Q: A tryptophan on a strand marks this site on a DUF3224 domain-containing protein from Glaciecola sp. How does a 64-residue minibinder sit against it?

Target: MNEFTITGWDESTHKEQDNIKLSHASVTQSYVGILEGAAEISYQMVYTDKTKASYIGTERFEGTIDGRVGSVMFVHRGTYANGKVTSNFEVVPDTGTGELKGILGKGKFASGESQSVSYTFDYDL

Starting binder: HETVKIEPVIVDGEKLVRLRHRKDGITRIFRFNLDGENVSPLDDPDLIARYRFVILIIVEAMKR

A: The binder's first strand pairs with the target strand carrying that tryptophan, W9, and its helix lies alongside. All structures and binding changes here are computed, not measured. Each mutant is compared with the parent sequence, the best design so far.

Q: What does R50K/E60Q, in the binder's helix, do?

A: Predicted binding is unchanged. Lysine keeps the positive charge and still rests against target Y47 and K50, though it drops arginine's hydrogen bond to the target K50 backbone. Glutamine touches target Q115 as glutamate does. The parent sequence stays.

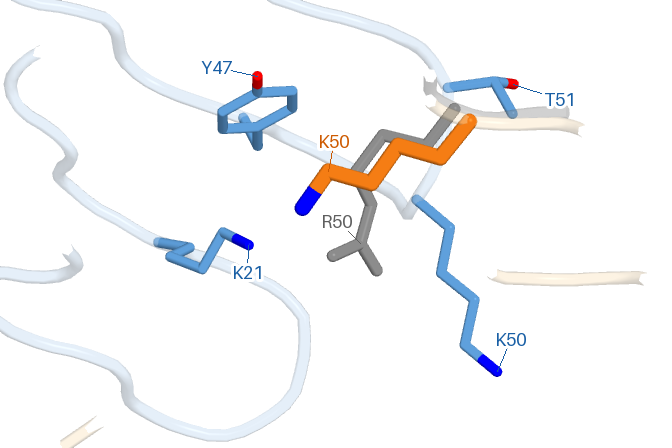
R50K near target K21, Y47 and K50, with the old side chain gray, the new one orange and target residues blue. These views use one predicted model apiece and draw its polar contacts as dashes; the text goes by what most predictions agree on, which may be fewer bonds.

Q: And reversing the charge, with R50E?

A: Predicted affinity holds level, so it is not kept. Glutamate turns a like-charge encounter with target K21 into a salt bridge, but binder E2 loses its own bridge to that lysine, and the contacts with target K50 go. Gains and losses may cancel.

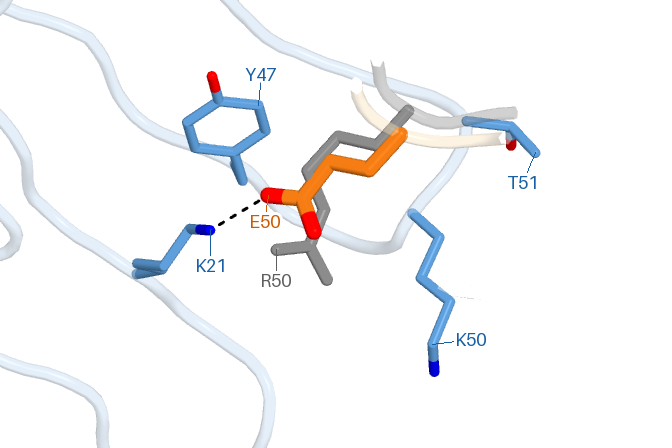
R50E beside target K21, Y47 and K50.

Q: How does I58W/R64H fare, in the helix and at the binder's tail?

A: Predicted binding is greatly reduced, with no reliable placement of the binder. In the parent sequence, I58 sits against target I6 and R64 pairs with target E3. Tryptophan may be too bulky and histidine gives up most of the charge, but the effects cannot be separated.

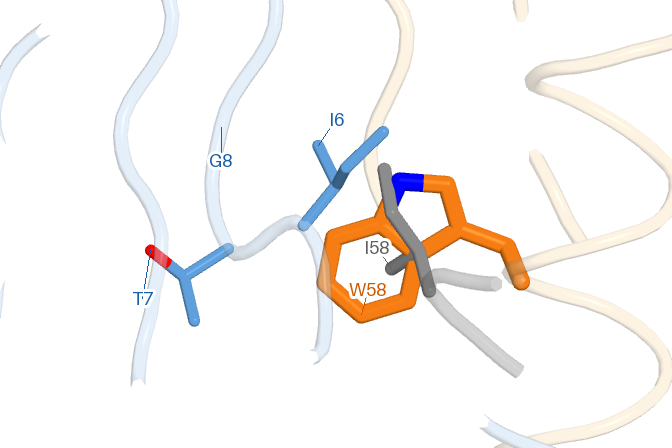
I58W with target I6, T7 and G8.

Q: What about F53Y/V54K, in mid-helix?

A: This is computed to be highly unfavorable, and the binding arrangement becomes uncertain. Binder F53 normally nestles among target Y80, V85, S111 and V117, while V54 covers target I6 and W9. Burying a hydroxyl and a charge on this largely nonpolar surface is plausibly costly.

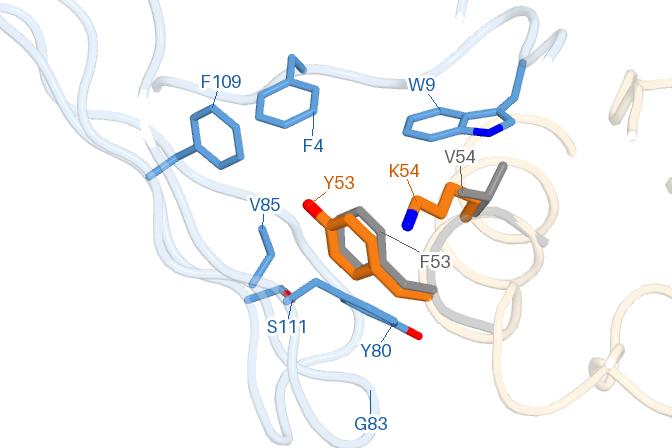
F53Y/V54K among target W9, Y80, V85 and S111.

Q: And F53H by itself?

A: Predicted affinity increases, and this becomes the parent sequence. The smaller, more polar ring keeps target Y80 and V85 but lets go of S111 and V117, while binder I57 loses target Q115 and S116. These losses do not explain the gain.

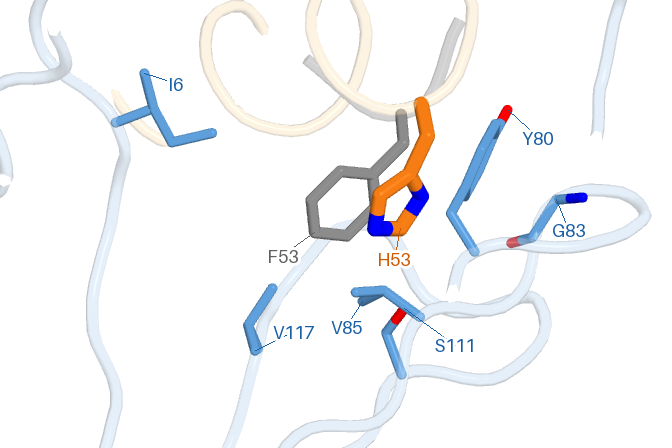
F53H with target Y80, V85, S111 and V117.

Q: What happens with I6F on the binder's first strand?

A: The modelled interaction gets much weaker. Like isoleucine, phenylalanine leans on target W9 and keeps the backbone hydrogen bond to it, while binder R50 no longer packs against target K50. So little changes that the cause is unclear, though the ring may fit less well than a compact, branched side chain.

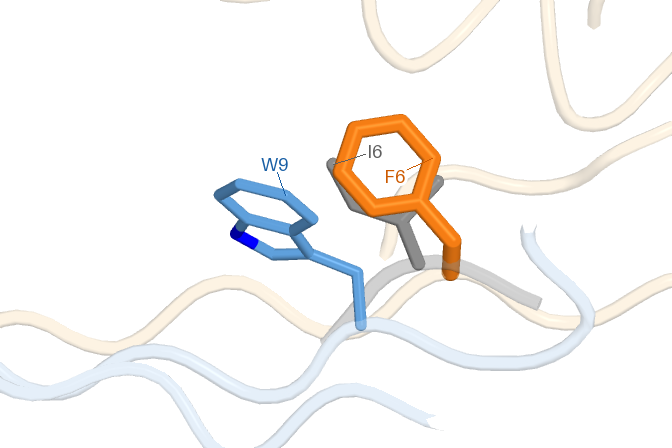
I6F next to target W9.

Q: And I6F/D46Y, which also alters the helix?

A: Predicted affinity drops sharply, and no dependable complex emerges. Tyrosine cannot form the salt bridge that binder D46 makes with target K50. However, I6F is already very damaging alone, so this says little about position 46.

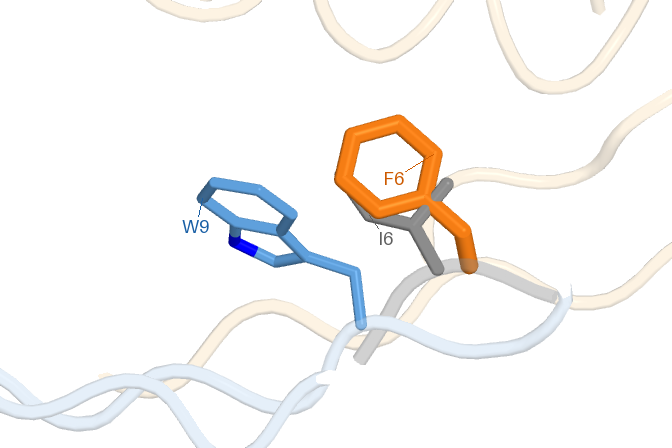
I6F, from the double mutant, beside target W9.

Q: What does K23N do on the binder's second strand?

A: It is computed to be neutral and is not adopted. Lysine only grazes target E16, and asparagine makes no lasting contact, as expected of a peripheral position. Binder H1 and E2 gain hydrogen bonds to target T13 without evident benefit.

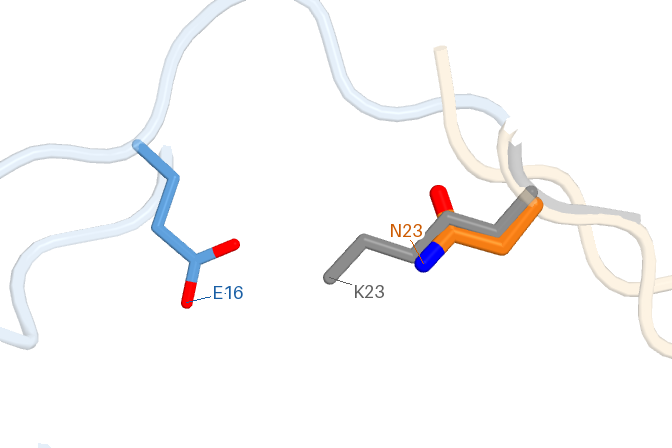
K23N near target E16.

Q: How about H1M/I57N, at the binder's N-terminus and in its helix?

A: Predicted binding is improved, and both mutations enter the parent sequence. Residue 1 hardly reaches the target either way. I57 lies against target T5, I6 and V117, whereas asparagine hydrogen-bonds to the target I6 backbone. Binder I58 also gains a backbone bond there and touches target T7, although D46 and R50 lose packing. Satisfying an exposed strand edge may help, but neither mutation is isolated.

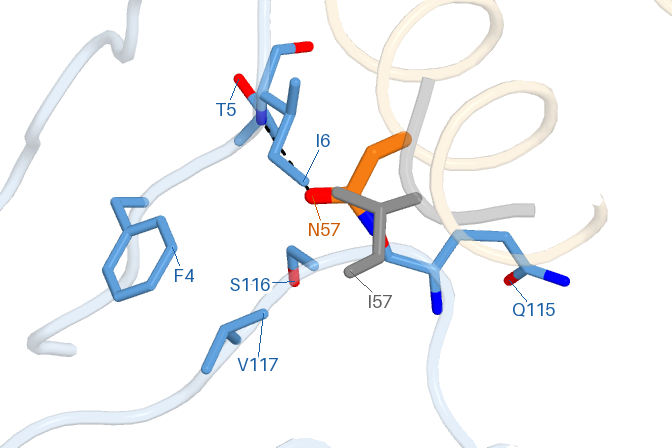
I57N with target T5, I6 and V117.

Q: What comes of R50E/Y51H, neighbors in the helix?

A: A large decrease in predicted affinity. Glutamate again bridges to target K21. Histidine keeps the hydrogen bond to target E11 but loses tyrosine's packing against W9 and E11. Since R50E is neutral in an earlier parent sequence, the smaller ring at 51 is the likelier cause.

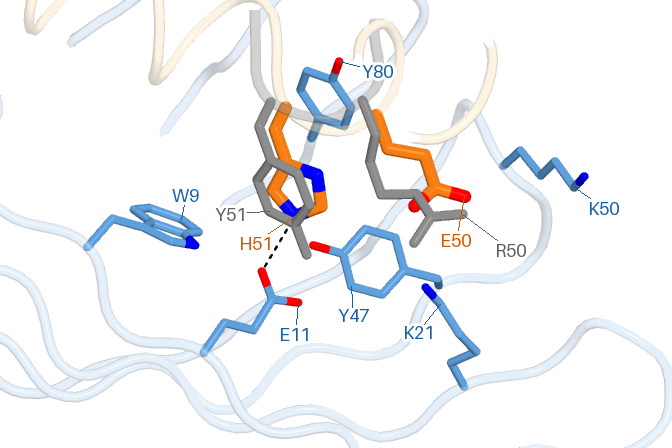
R50E/Y51H with target W9, E11 and K21.

Q: And V54F/A61S, further along the helix?

A: The pair is computed to be unfavorable. Phenylalanine keeps target W9 but trades I6 for Y80, and serine settles against target T5, which alanine only brushes. Binder Y51 loses target W9, and I58 loses its backbone bond to target I6, suggesting that the larger ring shifts the helix.

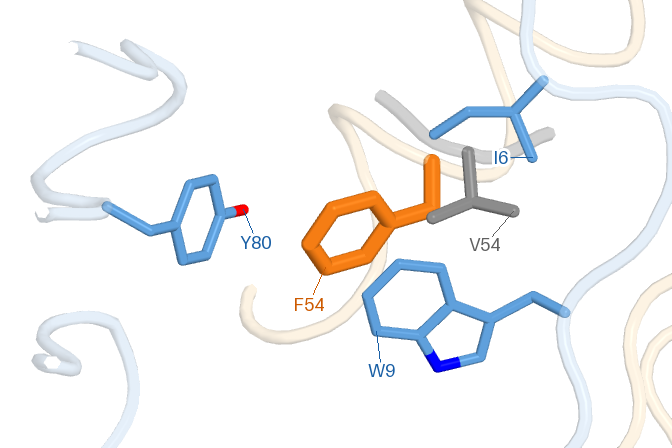
V54F among target I6, W9 and Y80.

Q: What does H53F/N57Q do to the binder?

A: The modelled interaction gets stronger, giving a new parent sequence. Histidine by now only skims target V85, whereas phenylalanine regains Y80, V85, S111 and V117. The longer glutamine hydrogen-bonds to the backbones of both target I6 and Q115. Given the earlier F53H result, the preferred ring may depend on residue 57, though the credit here belongs to the pair.

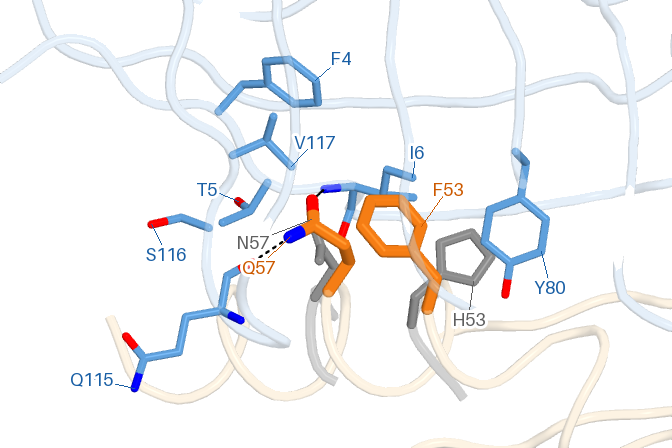
H53F/N57Q with target I6, Y80, Q115 and V117.

Q: Then what about Q57N/V59I?

A: Predicted binding is reduced. Asparagine keeps the bond to the target I6 backbone but lacks the one to Q115, and binder I58 slips off target T7. Neither valine nor isoleucine at 59 makes a stable target contact, so the shorter amide is the more probable reason.

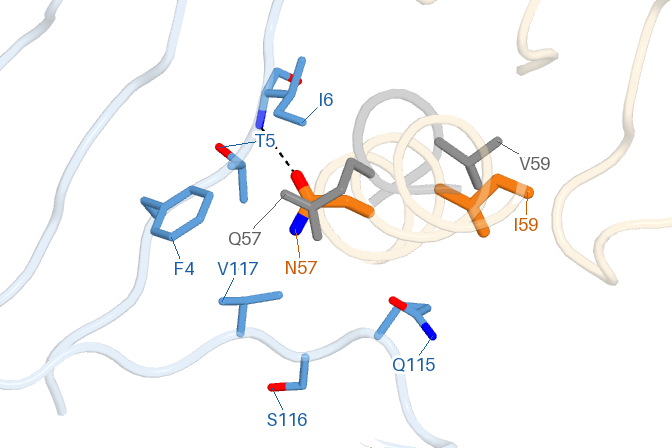
Q57N/V59I, with target T5, I6 and Q115.

Q: How does Y51I/I58N turn out?

A: Predicted affinity decreases steeply. Isoleucine at 51 still touches target W9 but cannot hydrogen-bond to E11. Asparagine at 58 replaces packing against target I6 and T7 with a bond to the I6 backbone, and the binder's own I6 loses its packing against W9. Either mutation could be responsible.

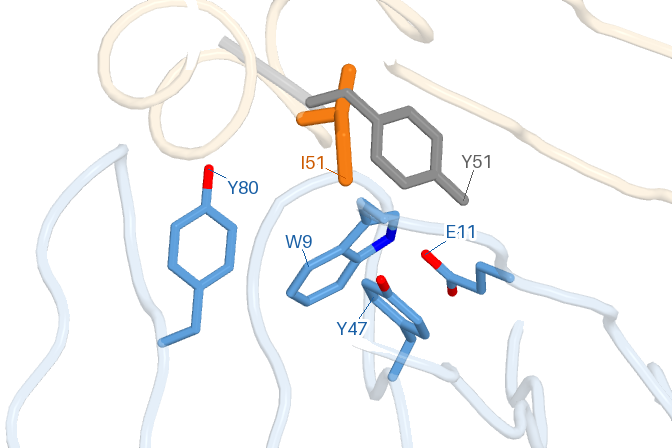
Y51I beside target W9 and E11.

Q: And V54F on its own?

A: The modelled interaction weakens. Phenylalanine keeps valine's partners, target I6 and W9, and adds Y80, while binder E60 loses target S116. The extra contact brings no benefit, so this spot probably suits a small side chain.

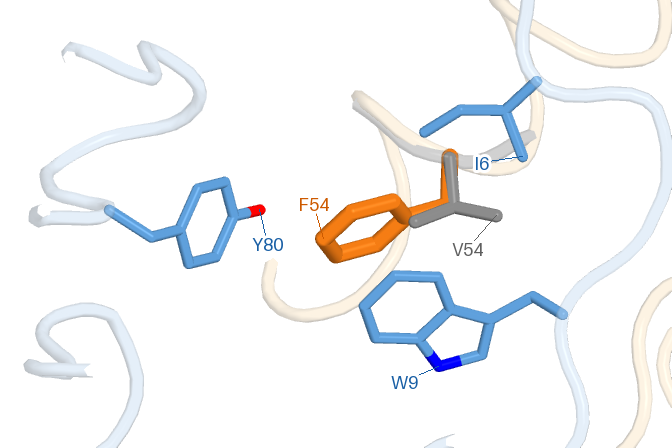
V54F with target I6, W9 and Y80.

Q: What is the result of F53L/V54T?

A: Predicted binding is reduced. Leucine reaches target Y80 and V85 but not phenylalanine's other partners, S111 and V117. Threonine matches valine's shape and contacts but brings a hydroxyl up to target I6 and W9. Poorer filling, added polarity or both may matter.

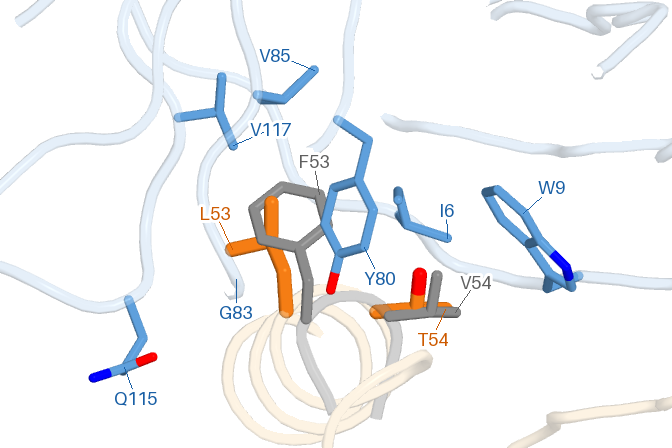
F53L/V54T among target I6, W9, Y80 and V85.

Q: What about I6W/I58Y, on the binder's strand and helix?

A: It is computed to be very unfavorable, leaving the binder's position unresolved. The isoleucines it replaces fit against target W9 and against target I6 and T7, respectively. Crowding by the rings would agree with the earlier aromatic mutants at these positions.

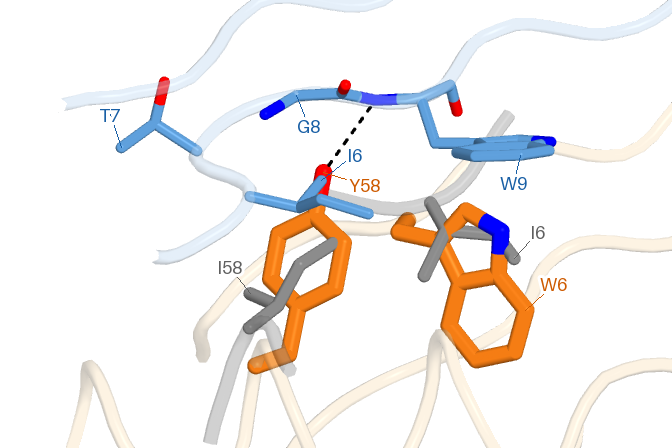
I6W/I58Y along target I6, T7, G8 and W9.

Q: And R50K alone?

A: Predicted affinity is essentially the same, so the parent sequence stands. Lysine stays against target Y47 and near K21. Arginine's hydrogen bond to the target K50 backbone gives way to one from the binder's backbone to target Y80, and binder E2 loses its bridge to K21, apparently at little net cost.

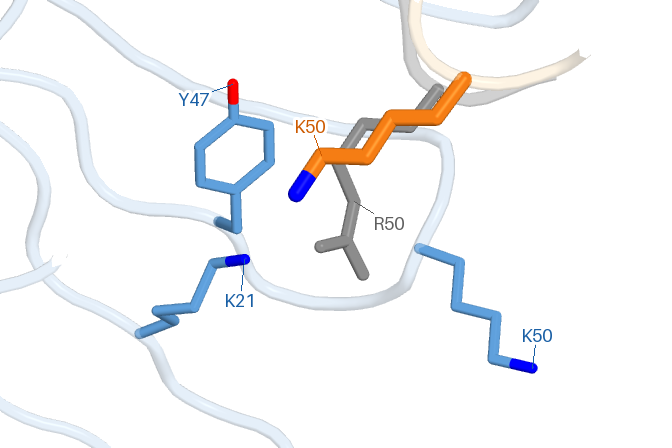
R50K near target K21, Y47 and K50.

Q: What does R50L/R64I do?

A: Predicted binding is unchanged, and it is not carried forward. Leucine keeps target Y47 and removes the like charge near K21, while isoleucine gives up the salt bridge to target E3. Neither arginine seems essential, although opposing effects could cancel.

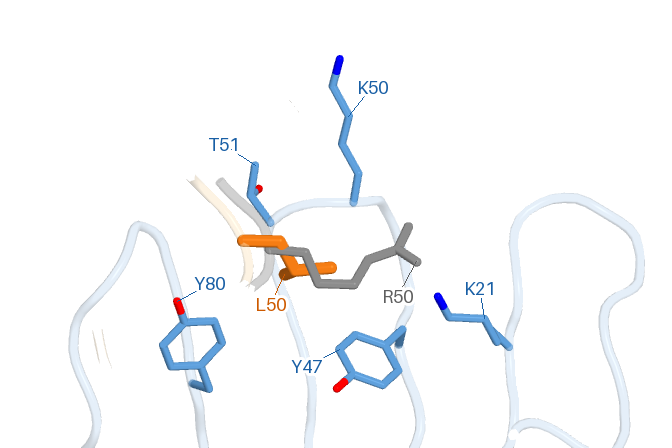
R50L with target K21, Y47 and Y80.

Q: Which design is best overall?

A: The one left by H53F/N57Q, which differs from the start only by H1M/I57Q. Its predicted binding is greatly improved over the start, with a confidently modelled interface.

Final binder: METVKIEPVIVDGEKLVRLRHRKDGITRIFRFNLDGENVSPLDDPDLIARYRFVILQIVEAMKR

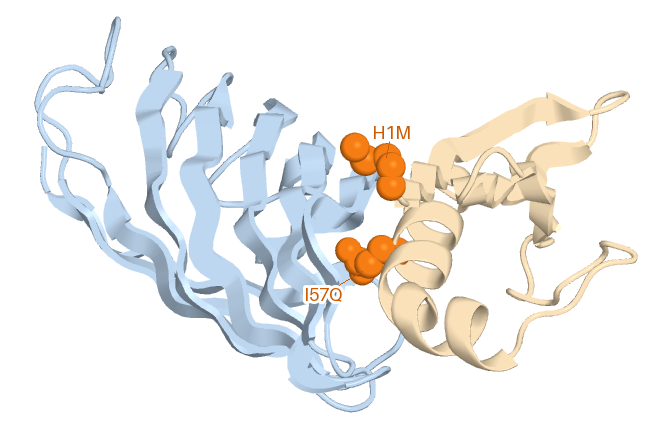
The final complex, with the target pale blue, the binder pale orange and side chains that differ from the start as orange spheres.

Q: So what does this target want from a binder?

A: The predictions favor a strand that pairs through binder residues 2, 4 and 6 with target T13, E11 and W9, and compact nonpolar side chains at binder 6, 54 and 58 against target W9 and I6. They favor tyrosine at 51, reaching target W9 and E11, and glutamine at 57, linking the target I6 and Q115 backbones, together with phenylalanine at 53 against target Y80, V85 and V117. Binder positions 23 and 50, and probably 64, are tolerant. Avoid aromatic rings at 6 and 54 and, on the evidence of double mutants only, bulk at 58, polar residues at 54 or 58, and replacing Y51.